# Editing a helical minibinder against an SsgA family regulator

The target, an SsgA family sporulation and cell division regulator from Streptomyces: MSVVEQYARAHVVTDSPEAEDAVPVLLRYDSEADPLSVHVNLPGLHEGPHDWEFSRDLMERGLSVPATSGGVSIWPCGRVQAVIEFHSAEGVEVMQFDSHALLRFLRRTYTAGAPVGR

The starting binder, 73 residues long: NEIEELFEKAREFIYEEPPEELKKHLEEIEKMIEESKDKGFTSKDLRLLKFMESILKEKLEELEEEERKKLLN

Co-folded model of the target and the binder:
Amino acid sequence: MSVVEQYARAHVVTDSPEAEDAVPVLLRYDSEADPLSVHVNLPGLHEGPHDWEFSRDLMERGLSVPATSGGVSIWPCGRVQAVIEFHSAEGVEVMQFDSHALLRFLRRTYTAGAPVGR
Amino acid sequence: NEIEELFEKAREFIYEEPPEELKKHLEEIEKMIEESKDKGFTSKDLRLLKFMESILKEKLEELEEEERKKLLN
């Protein structure tokens, strides 16, 4: 299957002061359309951007040590959480995820694999 | 903006600086939060500052616990 989708709960720090207000965020990977990148979508009502794209390699690196590419920074926070910063001309959006959810998503994207012989 | 720049720096000082420098940064952030009443910071700015405060406090507790364990050995 070429598409991997997973909801992961995130505290969208820039939208809400309370961690218990975490919302589902859609993580998506399509090995046929864009095998090098992952897509993050914030559904529902949100002022500002709802969609972001960055390299899968960045997510993998950022879950172990702070990593930045373009306008996206990812870094571990404590033992079980990770922060993703999305920078743009309009400011920053900051999301805090359970790192296990992101690791599970990455594992799924690697088992999906890229098609061979296309 | 000043708060986005401070957040960008937080990544560097959380992982590289000793506890005494982290305490100085925490004091600066707490002062900015107190001053927010008078400066008209946006709600987004304040949420970023409070997030940074919580992360630094957690990191300092972690570092202080590690140091206490070394002294008890």

The site lay on the target's strands and neighboring loops. Val13, Trp75, Cys77, Val83 and Val94 offered a hydrophobic surface, bordered by polar residues such as Thr14, Arg79, Glu85 and Glu93. The binder met it with its first and third helices.

Every structure and binding outcome here is a model prediction, and experiments might disagree. Each trial edited the parent, meaning the top-ranked design at that point.

## Trial 1: E4N + K59N + E62I

In the binder's first helix, Glu4 lay against target Gly91 and Val92, hydrogen bonding to the latter's backbone. Lys59 and Glu62, in the third helix, had no lasting partners.

The variant ranked better and became the parent. Asn4 hydrogen bonded to target His87, Asn59 bonded to the backbone of Gly78, and Ile62 rested against Gly78 and Arg79. Extending the interface onto that loop probably helped, though the credit could not be divided.

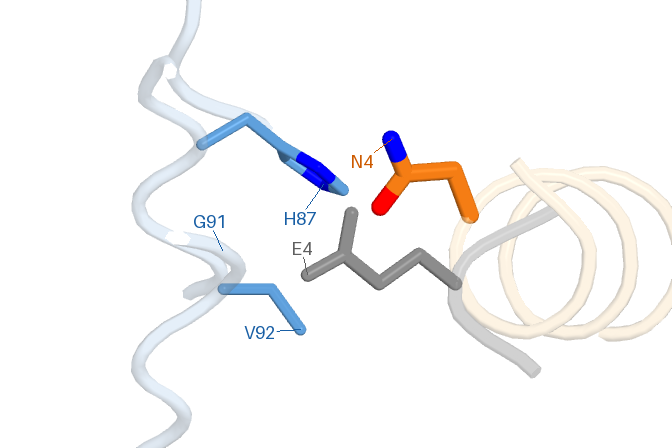
E4N near target His87, Gly91 and Val92, with the old side chain gray, the new one orange and target residues blue. Here and below, any dashes link polar atoms that lie close in one sampled model; the text follows the consensus of the predictions, so the two can differ.

## Trial 2: F7I + R11L + E65W

Binder Phe7 touched target Glu85 and Val94. One turn along, Arg11 lay against Trp75, hydrogen bonded to Ser73 and formed a salt bridge with Glu85. Binder Glu65 paired with target Arg79.

This combination ranked far worse, and the model could not place it reliably. Hydrophobic replacements could not preserve either salt bridge, which may explain the loss.

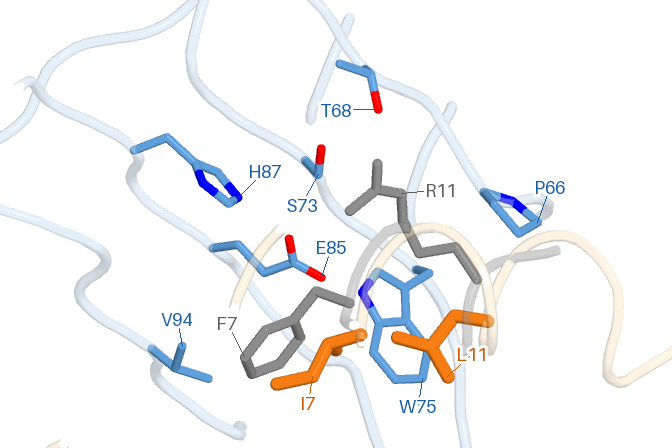
R11L and F7I, overlaid on the parent's pose, near target Ser73, Trp75, Glu85 and Val94.

## Trial 3: I55L + E58Q

In the third helix, Ile55 sat against target Trp75 and Cys77, while Glu58 grazed Gly78, Arg79 and Gln81.

These edits were expected to hurt and were dropped. Leu55 kept the same partners, and Gln58 remained marginal. Binder Glu65 lost its bridge to target Arg79, but Glu66 gained one, so the contacts gave no clear explanation.

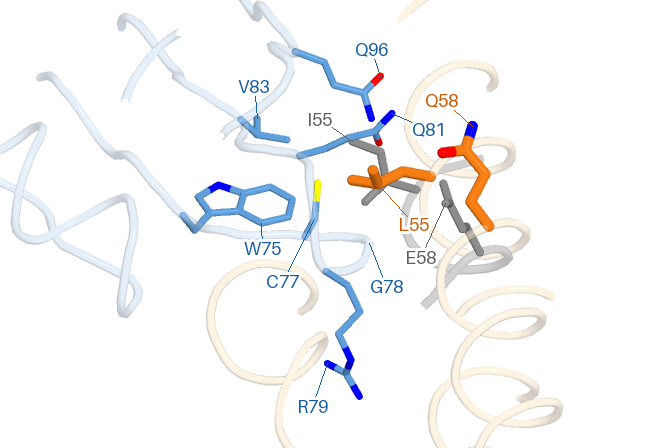
I55L and E58Q near target Trp75, Cys77, Arg79 and Gln81.

## Trial 4: E2I + I3V + N4E

At the beginning of the first helix, Glu2 had no partner, Ile3 brushed target Val92, and Asn4 bonded to His87.

By the score, the variant was inferior. Glu4 returned to target Gly91 and Val92, while Ile2 and Val3 stayed off the interface. The result fitted a preference for the neutral asparagine and its His87 bond, without isolating that effect.

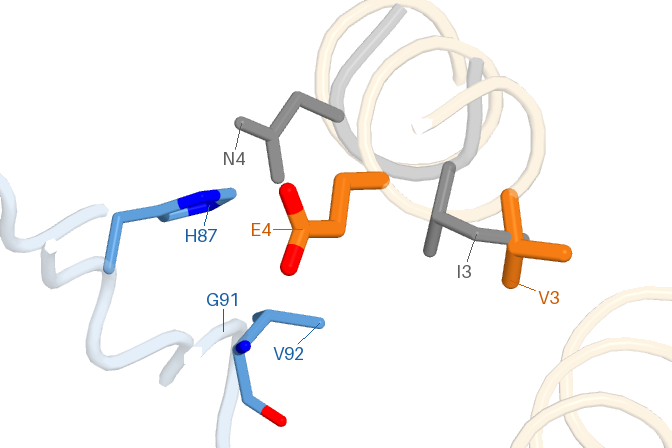
N4E and I3V near target His87, Gly91 and Val92.

## Trial 5: N1S + M52L

Neither Asn1, at the binder's amino terminus, nor Met52, in the third helix, held a contact with the target.

The pair was predicted to stabilize the complex and was carried forward. Leu52 only skimmed target Trp75, and binder Tyr15 and Arg47 each lost a hydrogen bond to the target backbone. The contacts did not explain the gain, though serine can cap a helix and leucine may have suited the binder's own packing.

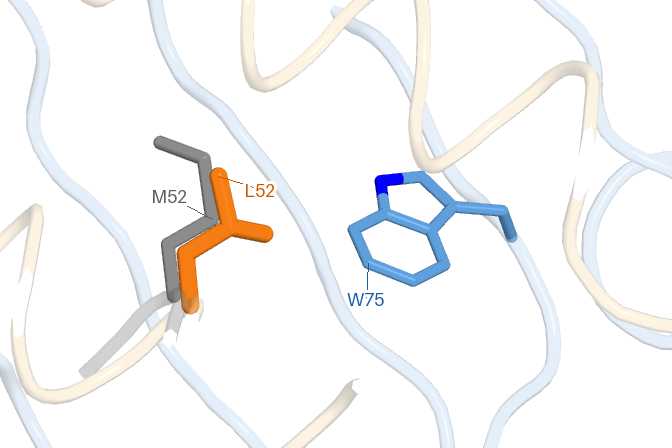
M52L beside target Trp75.

## Trial 6: I14V + F51Y + I62L

Binder Ile14, in the first helix, touched target Trp75. Phe51, in the third, covered Val13, Val83, Val94 and Gln96, and Ile62 lay along Gly78 and Arg79.

The parent stayed, as this variant ranked worse. Val14 and Leu62 kept their partners. Tyr51 gained a hydrogen bond to target Gln96 but let go of Val83, and binder Arg47 and Glu65 lost salt bridges. Perhaps the new bond could not repay the lost hydrophobic coverage and charge pairing.

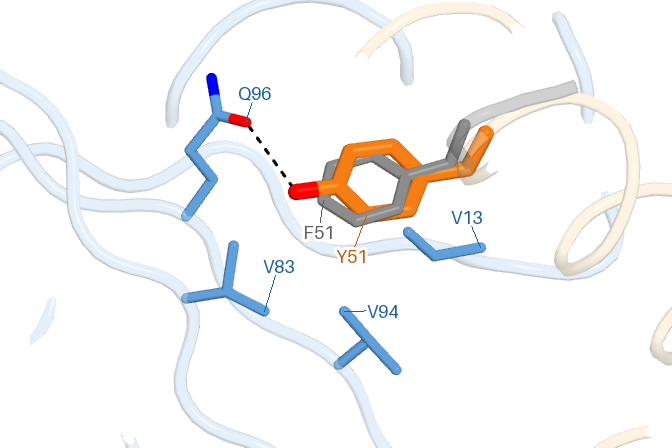
F51Y among target Val13, Val83, Val94 and Gln96.

## Trial 7: E27P + E30Q + F51W

Glu27 and Glu30 sat in the second helix, clear of the target. Phe51 covered the target's valine cluster and Gln96.

The edits were predicted to destabilize the complex greatly and were discarded. Yet Trp51 kept the valines, reached target Trp75 and hydrogen bonded to Gln96. Binder Phe7 and Leu48, meanwhile, slipped off Val94 and Val13, respectively. The larger ring may have crowded its neighbors, or Pro27, lacking a backbone amide hydrogen, may have disrupted its helix.

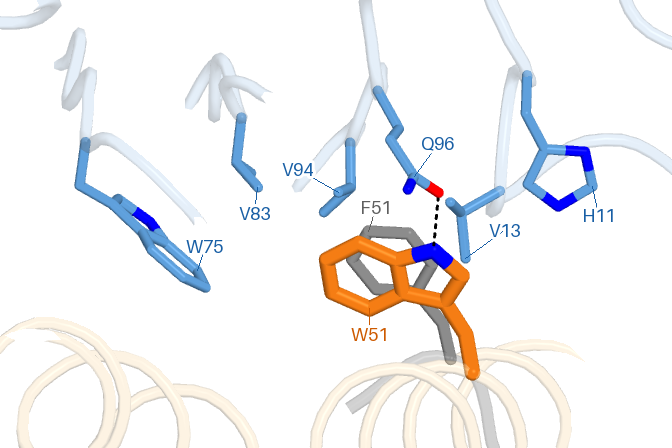
F51W among target Val13, Trp75, Val83, Val94 and Gln96.

## Trial 8: K44I + L48P + E58Q

In the third helix, Lys44 touched target Thr14 and Asp15, bonded to the Val92 backbone and paired with Glu93. Leu48 met Val13, Val92 and Val94, while Glu58 was peripheral.

The variant ranked far worse, with no dependable binding arrangement. Isoleucine could not supply lysine's polar bonds, and proline probably distorted the main contact helix. Either might have been enough.

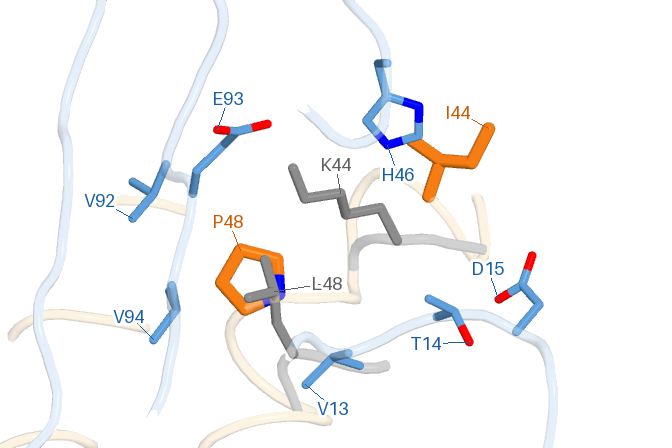
K44I and L48P near target Val13, Thr14, Val92, Glu93 and Val94.

## Trial 9: R11H + Y15H + K44F

Binder Arg11 lay against target Pro66, Ser73 and Trp75 and paired with Glu85. Tyr15 touched Pro76, and Lys44 bonded to Val92 and Glu93.

These changes were expected to hurt badly, and the variant's position on the target became uncertain. Histidine is shorter than arginine and mostly neutral, and phenylalanine is uncharged, so the likely cost was the pairing with both target glutamates.

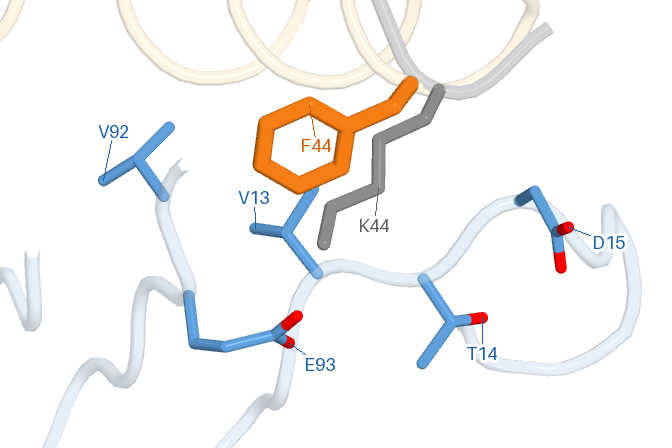
K44F, overlaid on the parent's pose, near target Thr14, Asp15, Val92 and Glu93.

## Trial 10: F7L + E17A + F51W

Binder Phe7 touched target Glu85 and Val94, Glu17 sat unpartnered in a loop, and Phe51 still covered the valine cluster.

This set was superior by the score and became the parent. Trp51 again added target Trp75 and a hydrogen bond to Gln96. Leu7 touched only Glu85, Ala17 made no contact, and binder Arg11 regained its bond to Ser73.

The tryptophan had the same partners as in trial 7, so the accompanying edits probably made the difference. The smaller Leu7 may have left room for it, or avoiding Pro27 may have sufficed.

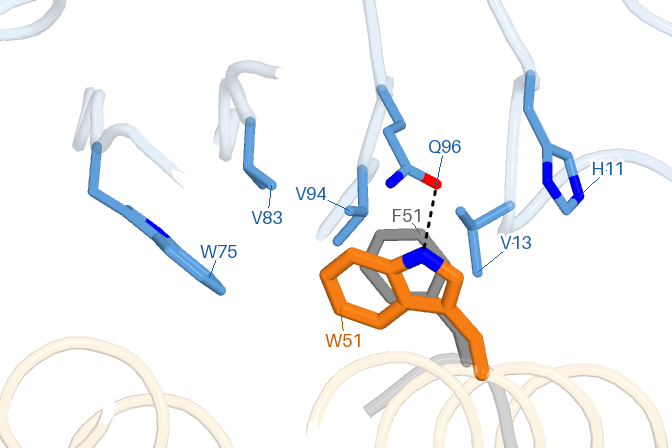
F51W with target Val13, Trp75, Val83, Val94 and Gln96.

## Trial 11: I14V + L48I + I62Y

Binder Ile14 now touched target Trp75 and Cys77. Leu48 met Thr14 and Val94, and Ile62 lay along Gly78 and Arg79.

The result ranked worse and was set aside. Val14 kept its partners, but Ile48 lost target Val94 and Tyr62 came away from the loop. Binder Asn59 and Glu65 also lost their bonds there, suggesting that this end of the helix had loosened.

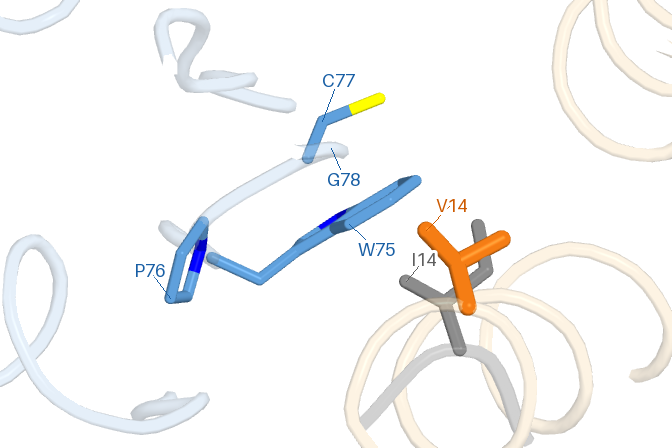
I14V near target Trp75, Pro76, Cys77 and Gly78.

## Trial 12: R11N + W51F

Binder Arg11 lay against target Pro66 and Trp75 while bonding to Ser73 and Glu85. Trp51 spanned the valines, Trp75 and Gln96.

The variant was far inferior by the score and could not be placed with confidence. Since Phe51 had served in earlier parents, suspicion fell mainly on Asn11, which is polar but has neither arginine's reach nor its charge.

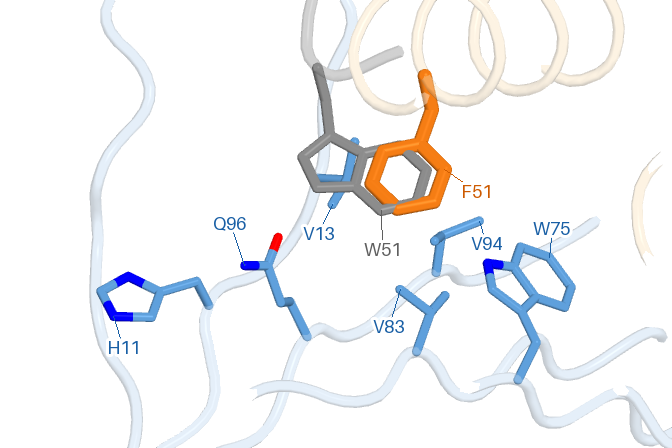
W51F among target Val13, Trp75, Val83, Val94 and Gln96.

## Trial 13: P18D + I29V + E66D

Binder Pro18 was in a loop, Ile29 in the second helix and Glu66 in the third. None had a persistent target partner.

The edits were expected to help and were adopted. Asp66 formed a salt bridge with target Arg79, joining binder Glu65. That charge pairing was a plausible source of the gain, although Asp18 and Val29, both off the interface, could have acted through the fold.

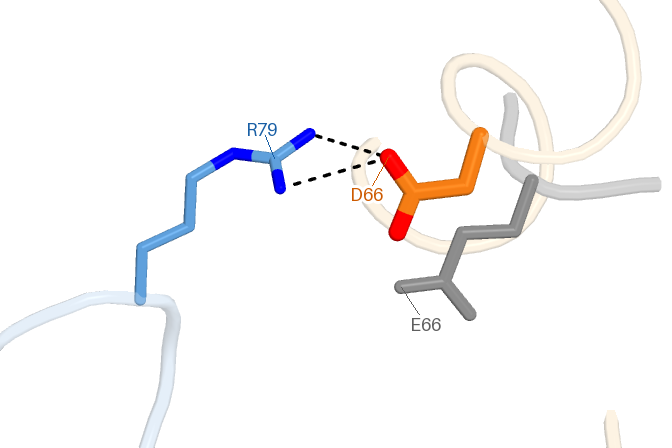
E66D beside target Arg79.

## Trial 14: R47S + L48A + E65N

Binder Arg47 bonded to the backbone of target Thr14 and stretched along Asp15, Ser16 and Pro17. Leu48 touched Thr14 and Val94, and Glu65 paired with Arg79.

A large destabilization was predicted, and the parent was kept. Ser47 found backbone hydrogen bonds at target Val13 and Ser16, but Ala48 hardly reached the surface and Asn65 lost the salt bridge. Binder Lys44 and Asn59 lost backbone bonds too. The smaller side chains apparently left too much of the site uncovered.

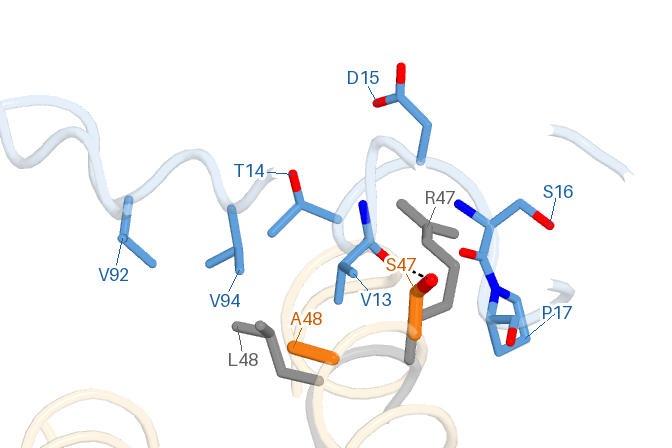
R47S and L48A near target Val13, Thr14, Ser16, Pro17 and Val94.

## Trial 15: E34K + L63I + L72N

Glu34, in the second helix, and Leu63 and Leu72, in the third, were all outside the interface.

The ranking was essentially unchanged, so the edits were not kept. The replacements also stayed clear of the target, which probably explained the tolerance. Binder Arg11 lost its hydrogen bond to target Ser73 at no evident cost.

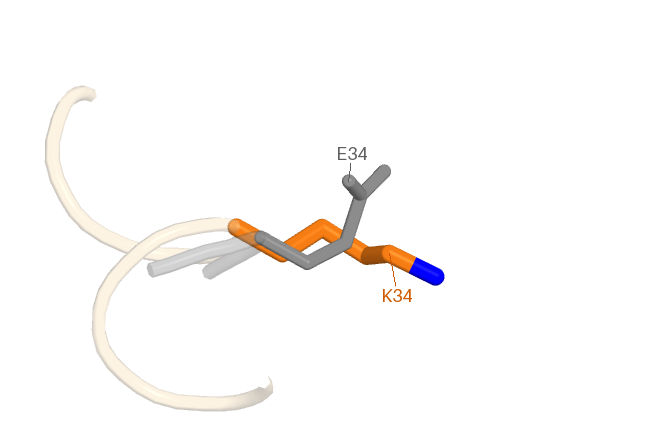
E34K, with no target residue near enough to draw.

## Trial 16: R11Y + I14L + E58H

Binder Arg11 still engaged target Pro66, Ser73, Trp75 and Glu85. Ile14 touched Cys77, and Glu58 had no regular partner.

This variant ranked far worse, and its placement was unreliable. Tyrosine offered bulk and a hydroxyl but no positive charge for target Glu85. Leucine, histidine and asparagine at binder position 11 had accompanied the same outcome, which pointed to the arginine, although it was never edited alone.

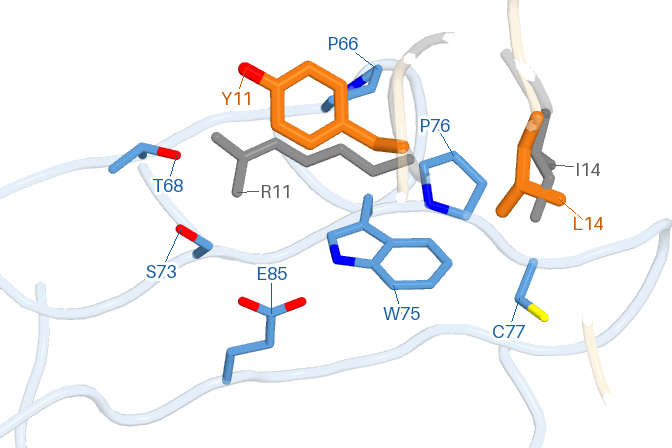
R11Y and I14L near target Pro66, Ser73, Trp75, Cys77 and Glu85.

## Trial 17: L56V + L72N

Leu56 and Leu72, both in the third helix, did not engage the target.

The variant ranked about level with the parent, which was retained. Neither Val56 nor Asn72 gained a partner, consistent with these positions contributing little to the interface.

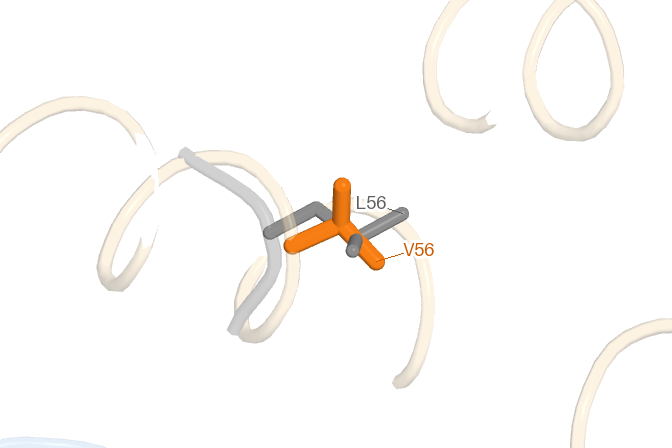
L56V, with no target residue within drawing range.

## The final design and what this target wants

The best design came from trial 13 and also carried the edits of trials 1, 5 and 10. It ranked far better than the start and had a confidently predicted interface.

Its sequence: SEINELLEKAREFIYEADPEELKKHLEEVEKMIEESKDKGFTSKDLRLLKWLESILKENLEILEEDERKKLLN

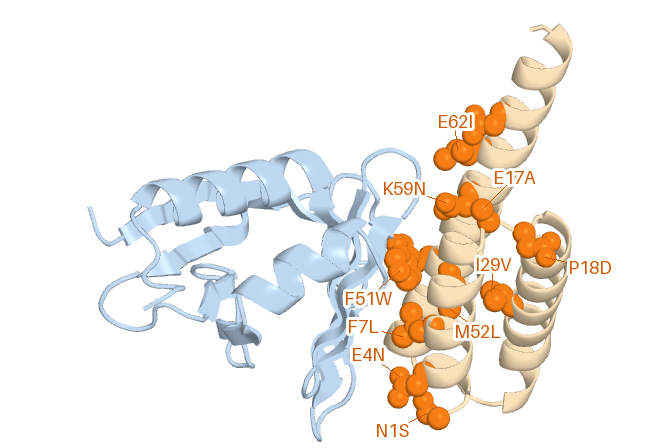
The whole final complex, with the target pale blue, the binder pale orange and side chains that differ from the start as orange spheres.

The predictions favored a hydrophobic center. Binder Trp51 covered target Val13, Trp75, Val83 and Val94 and bonded to Gln96, in a design with leucine at position 7. Around it, Leu48 met Val94, Ile55 met Trp75 and Cys77, Ile14 met Cys77, and Tyr15 met Val65 and Pro66.

At the edges, they favored long, positive side chains: binder Arg11 for target Glu85, Lys44 for Glu93, and Arg47 along the loop from Thr14 to Pro17. The target's Gly78 and Arg79 suited a hydrogen bond donor at binder position 59, isoleucine at 62 and acids at 65 and 66.

They disfavored variants that removed those charges, shrank or reshaped Leu48, or put proline inside a helix. An added hydrogen bond did not ensure a better rank. Because every trial combined edits, these preferences remain inferences about individual residues.